# Side-chain replacements in a nanobody modelled against a TraR/DksA family regulator

The starting nanobody (VHH) covered a largely helical surface of a TraR/DksA family transcriptional regulator from Sphingomonadales, where charged and polar side chains lay among exposed aliphatic ones. All structures and binding outcomes described here came from computation, not experiment.

Target sequence: MADLAKAKELLDSQLAEMKARLEHIESDLAEPMDADSSERAAQMEDDESLEGQAAVVSRRITATQRALLRVEDGSYGECLECGADISEGRLNARPESVLCIACAQKG

Starting nanobody: QVQLVESGGGLVQVGGSLRLSCVVSGSISLSSLMGWYRQAPGKRREMVADIDYYGSPEYAGSVKGRFTISRDNAKKTSYLQMNNVKPEDTGVYYCRLLNSSSYWGQGTQVTVSS

Each candidate was made from the best design so far, called the parent sequence, and replacements were carried forward only where stated. Residues belong to the nanobody unless assigned to the target.

## L30->I and S101->G

In CDR1, L30 rested against target L22 and E26, and its backbone hydrogen-bonded to target S58; S101 in CDR3 had no stable partner. Against the parent sequence, predicted binding was a tie. I30 contacted target L22, A54 and S58 without the hydrogen bond, suggesting that this position tolerated different packing arrangements.

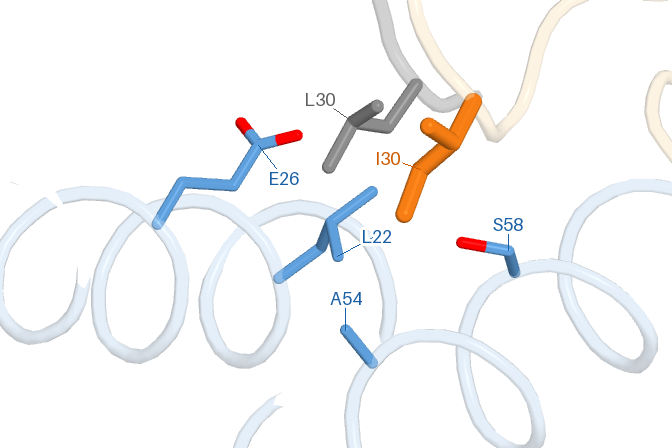
L30->I near target L22, E26, A54 and S58, with the old side chain gray, the new one orange and target residues blue. In every panel, a dashed line is a polar contact in that particular model; some don't hold up in repeat predictions, and the text doesn't count them.

## L33->V, S56->T and E58->K

L33 in CDR1 lay against target Q65 and R66. From CDR2, that same arginine engaged the S56 backbone in a hydrogen bond and E58 in a salt bridge. Predicted binding went down sharply. No reliable pose emerged. Lysine may have repelled the arginine, although its effect was not isolated.

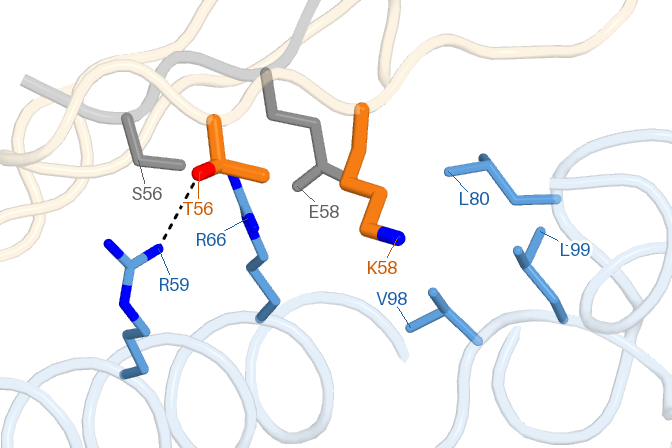
E58->K and S56->T with target R59, R66, L80, V98 and L99.

## L30->M and R96->N

L30 contacted target L22 and E26, while R96 in CDR3 formed a salt bridge with target E72. The computed verdict was reduced binding. M30 retained only target E26, and N96 found no lasting partner. Losing the positive charge opposite target E72 was a plausible contributor.

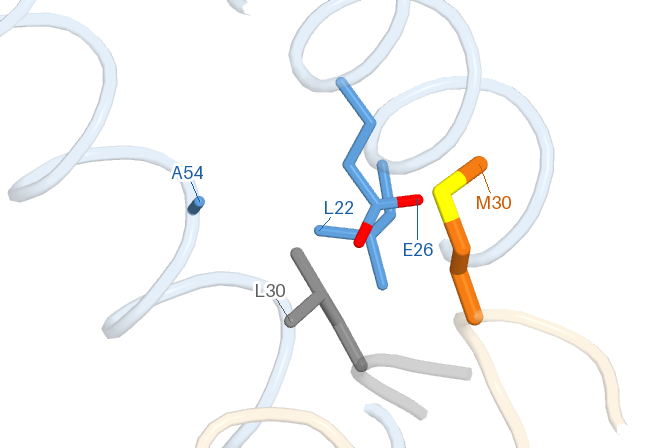
L30->M with target L22, E26 and A54.

## D50->H, I51->N and Y54->E

Within CDR2, D50 formed a salt bridge with target R66, I51 grazed that arginine, and Y54 covered target A55 and S58. In predicted binding, the advantage went to the parent sequence. The candidate could not be placed with confidence, perhaps because a charge pair and an aromatic contact were removed together.

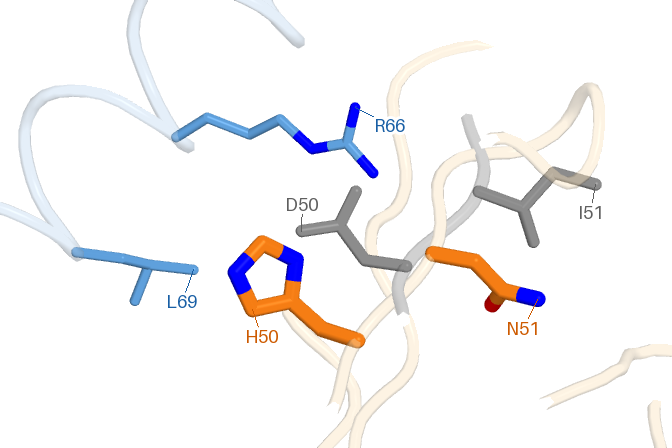
D50->H and I51->N with target R66 and L69.

## L30->I and D52->L

L30 touched target L22 and E26, and D52 in CDR2 sat against target T62 and hydrogen-bonded to it. Modelled binding fell steeply, and the pose was unresolved. Because L30->I had been tolerated earlier, suspicion fell on L52, whose nonpolar branches may have fitted poorly beside the threonine hydroxyl.

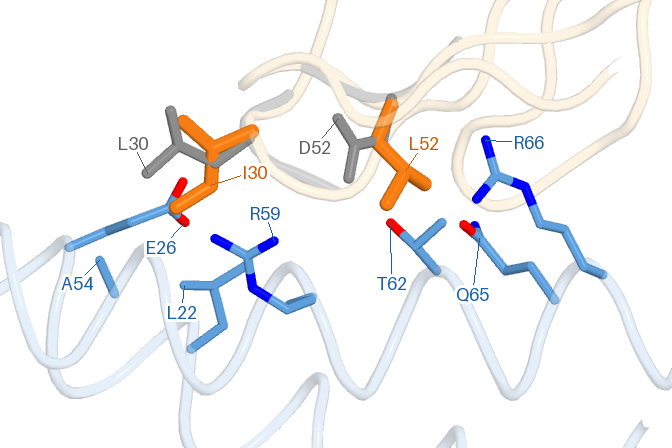
L30->I and D52->L, overlaid on the parent pose, with target L22, E26, T62 and R66.

## D50->F, Y54->K and E58->L

D50 and E58 both paired with target R66, while Y54 lay over target A55 and S58. The verdict was greatly reduced predicted binding. No dependable complex was obtained. Removing both acids and adding a lysine probably left CDR2 poorly matched to this basic patch.

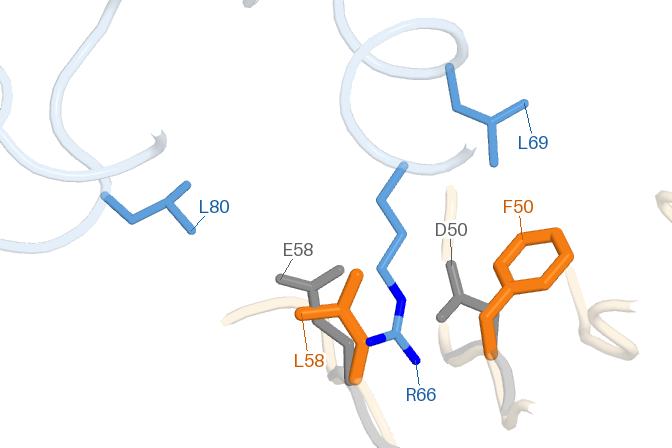
E58->L and D50->F, overlaid on the parent pose, with target R66, L69 and L80.

## I51->L, S56->T and L98->Y

I51 brushed target R66, the S56 backbone bonded to that arginine, and L98 in CDR3 leaned on target Q65. The binding prediction favored the parent sequence over this candidate. L51 and T56 preserved their predecessors' contacts, and Y98 added target L69, but contacts with target K19, E26 and I61 disappeared elsewhere. The larger ring may have displaced neighboring residues.

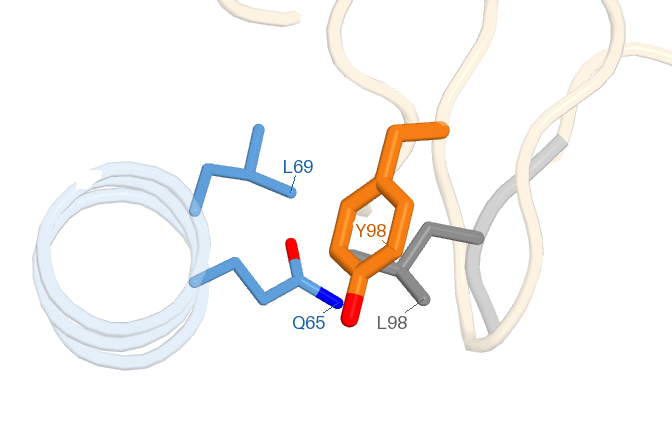
L98->Y with target Q65 and L69.

## D52->Y, L98->F and N99->H

D52 hydrogen-bonded to target T62, L98 touched target Q65, and the N99 backbone bonded to target K19. Expected binding dropped markedly, with no trustworthy pose. Three new rings may have been too bulky for the existing fit against the helices.

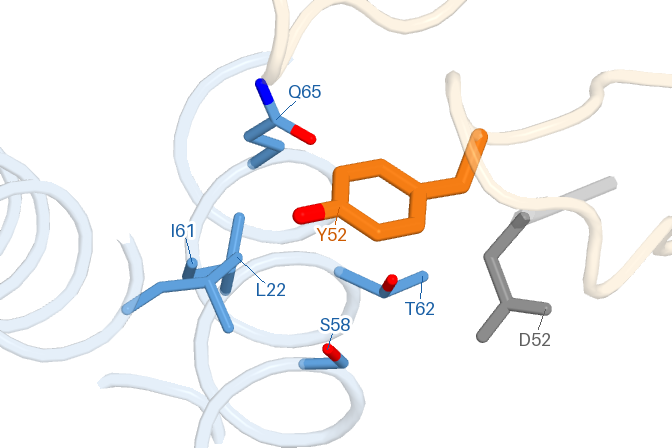
D52->Y with target L22, S58, I61, T62 and Q65.

## L30->M, L33->F and P57->I

L30 met target L22 and E26, L33 met target Q65 and R66, and P57 in CDR2 scarcely reached that arginine. The modelled verdict was much weaker binding. The candidate's placement was uncertain. Phenylalanine could have crowded the center of the interface, and losing proline could have loosened CDR2.

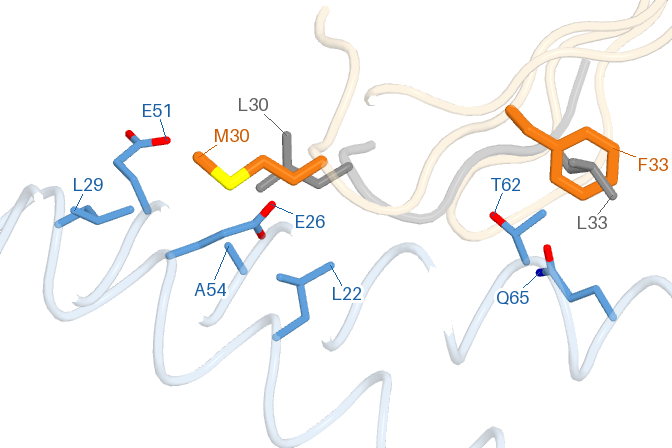
L30->M and L33->F with target L22, E26, T62 and Q65.

## R96->K, L98->F and S100->D

In CDR3, R96 paired with target E72, L98 contacted target Q65, and S100 skimmed target K19. Candidate and parent sequence were about level in predicted binding. K96 stayed positive but lost the salt bridge, F98 added target L68, and D100 formed a salt bridge with target K19. These gains and losses may have cancelled.

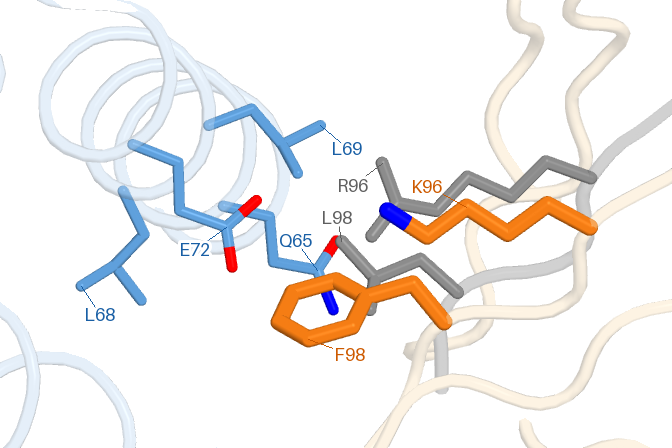
L98->F and R96->K with target Q65, L68, L69 and E72.

## S31->T and S100->P

S31 in CDR1 touched target I61 and bonded through its backbone to target Q65; S100 only just reached target K19. Computed binding essentially stayed put. Both new residues reproduced those contacts, while L30 lost its packing against target L22 and E26, suggesting that this packing contributed little.

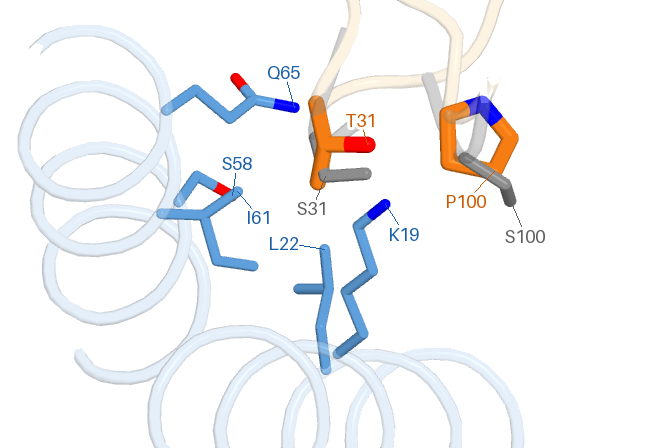
S31->T and S100->P with target K19, L22, S58, I61 and Q65.

## S56->G and L98->H

S56 made a backbone hydrogen bond to target R66, and L98 adjoined target Q65. The verdict on this pair was reduced predicted binding. G56 kept the bond, H98 added target L69, and framework M47 and G61 reached target L80, although D52 lost its bond to target T62. The contacts did not clearly explain the decline.

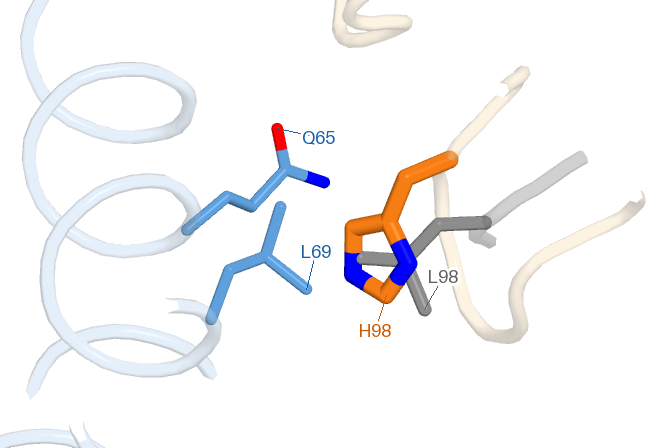
L98->H with target Q65 and L69.

## I51->D, R96->Y and S100->W

I51 and S100 made glancing contact with target R66 and K19, respectively, while R96 paired with target E72. The parent sequence held the advantage in modelled binding. Y96 rested on target L69, framework Y37 reached target D73, and D51 and W100 remained peripheral. These gains apparently did not offset the losses, which included the charge at position 96 and the bond from D52 to target T62.

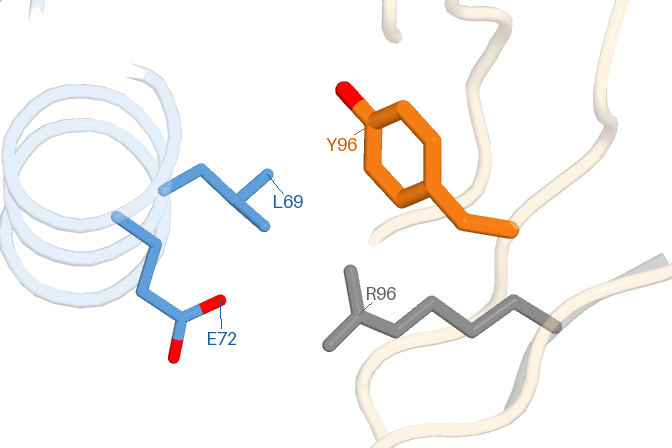
R96->Y with target L69 and E72.

## L33->F, R96->S and N99->T

L33 abutted target Q65 and R66, R96 bridged to target E72, and the N99 backbone bonded to target K19. Predicted binding went down substantially, and no convincing pose was found. Bulk at position 33 and loss of charge at 96 had each accompanied earlier declines, so either or both could have contributed.

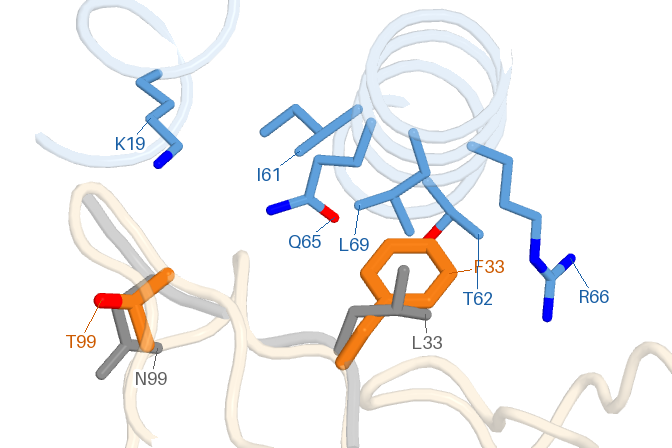
L33->F and N99->T, overlaid on the parent pose, with target K19, T62, Q65 and R66.

## I28->L and S31->Q

In CDR1, I28 had no persistent target contact, whereas S31 engaged target I61 and Q65. The computed verdict was improved binding. Q31 kept both contacts and also lay against target K19 and hydrogen-bonded to it, while L28 stayed off the interface. Glutamine's longer polar reach was the likelier explanation, though it was not tested alone. Both replacements entered the parent sequence.

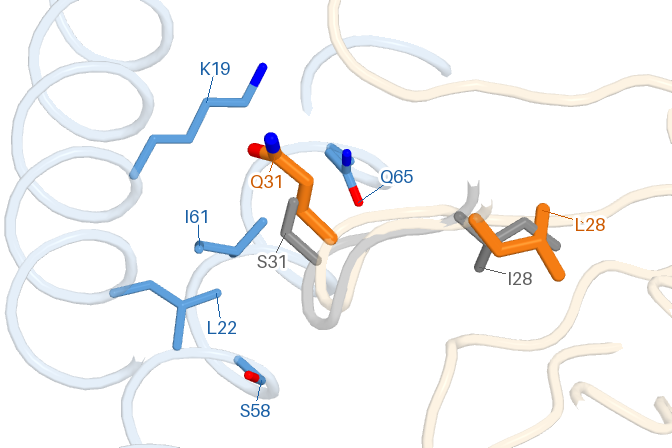
S31->Q and I28->L with target K19, L22, S58, I61 and Q65.

## L30->K, P57->Q and N99->Q

L30 rested on target L22 and E26, P57 grazed target R66, and N99 now only brushed target K19 and Q65. Against the parent sequence, the predicted binding advantage went to the candidate. K30 had no stable contact and Q57 remained marginal, but the Q99 backbone bonded to target K19 and S56 gained a hydrogen bond to target R66. Better polar pairing may have outweighed the lost packing. All three replacements were carried forward.

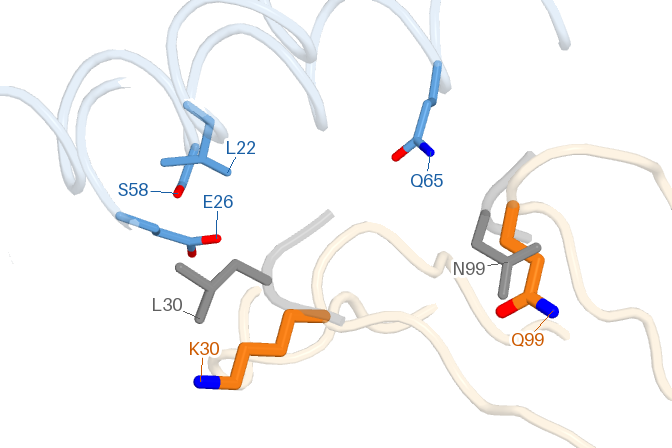
L30->K and N99->Q with target L22, E26, S58 and Q65.

## D52->Y, R96->M and S100->W

D52 bonded to target T62, R96 paired with target E72, and S100 lightly touched target K19. Expected binding went down. In a different pose, Y52 engaged target R59 and T62, W100 spread over target K19, L22 and E23, and M96 hardly reached target L69. The aromatic contacts seemingly did not compensate for losing the earlier arrangement and the charge at position 96.

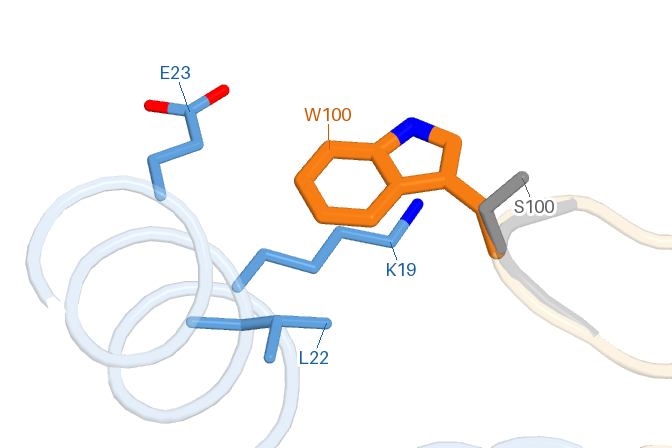
S100->W with target K19, L22 and E23, the parent overlaid on the new pose.

## S56->G, R96->E and S100->L

S56 hydrogen-bonded to target R66, R96 bridged to target E72, and S100 skimmed target K19. The verdict was a large reduction in predicted binding. No pose could be assigned confidently. E96 probably repelled target E72, and glycine removed a hydroxyl available to target R66.

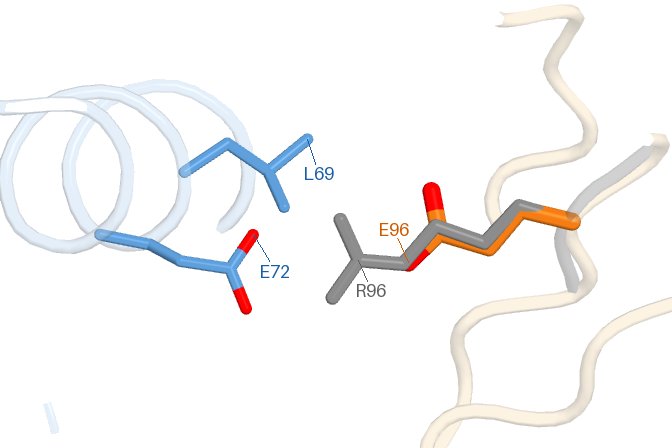
R96->E, overlaid on the parent pose, with target L69 and E72.

## E58->V, L98->V and S100->D

E58 formed salt bridges with target R66 and R70, L98 contacted target Q65 and L69, and S100 grazed target K19. In modelled binding, the candidate had the advantage over the parent sequence. The pose shifted, and V58 nestled against target R66 and the target's loop residues L80 and V98. The nanobody's own V98 kept target L69, D100 had no steady partner, and Q31 gained a hydrogen bond to target S58. Compact nonpolar side chains may have allowed a closer fit toward the target loops, although no replacement was isolated. All three were retained.

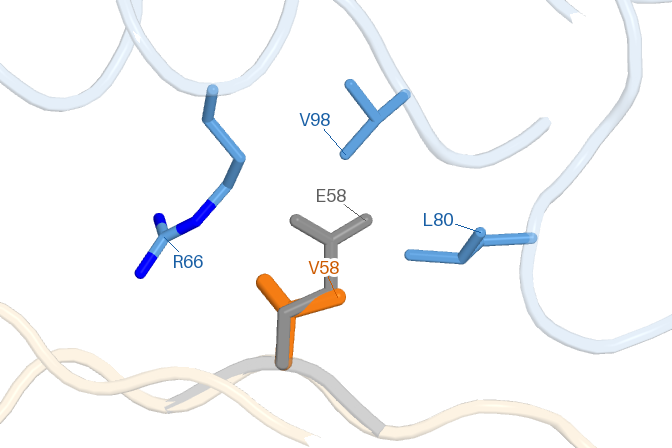
E58->V with target R66, L80 and V98, the parent overlaid on the new pose.

## The final design and the target's preferences

The best design combined I28->L, L30->K, S31->Q, P57->Q, E58->V, L98->V, N99->Q and S100->D. Its predicted binding was far better than that of the starting nanobody, and its interface was modelled with moderate confidence.

Final nanobody: QVQLVESGGGLVQVGGSLRLSCVVSGSLSKQSLMGWYRQAPGKRREMVADIDYYGSQVYAGSVKGRFTISRDNAKKTSYLQMNNVKPEDTGVYYCRLVQDSSYWGQGTQVTVSS

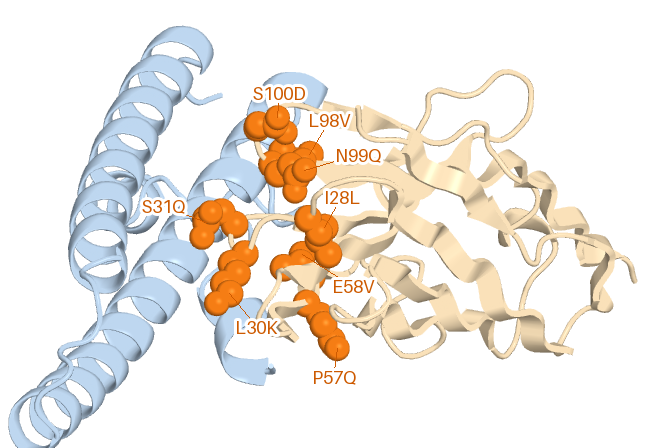
The final complex, with the target pale blue, the nanobody pale orange and side chains differing from the start as orange spheres.

The predictions favored a compact polar center in CDR2, with acidic D50 and the S56 hydroxyl engaging target R66, and D52 bonding to target T62. Around it, aliphatic L33 lay against target R66, aromatic Y54 covered target A55, S58 and R59, and the long, polar Q31 reached target L22, S58 and I61. Small hydrophobic residues suited position 58, facing target L80 and V98, and nanobody position 98, facing target L69. A positive residue was preferred at 96, opposite target E72. The framework also took part, with Y37 and M47 meeting target R70, the G61 backbone bonding to target L80, and K64 pairing with target E81. Positions 30 and 100 appeared more permissive.

Since replacements always came in groups, the liabilities were inferred. The predictions disfavored removing the acid at 50, enlarging 52, placing phenylalanine at 33 or lysine at 58, and neutralizing or reversing the charge at 96. Extra contacts from aromatic residues in CDR3 never came with better predicted binding.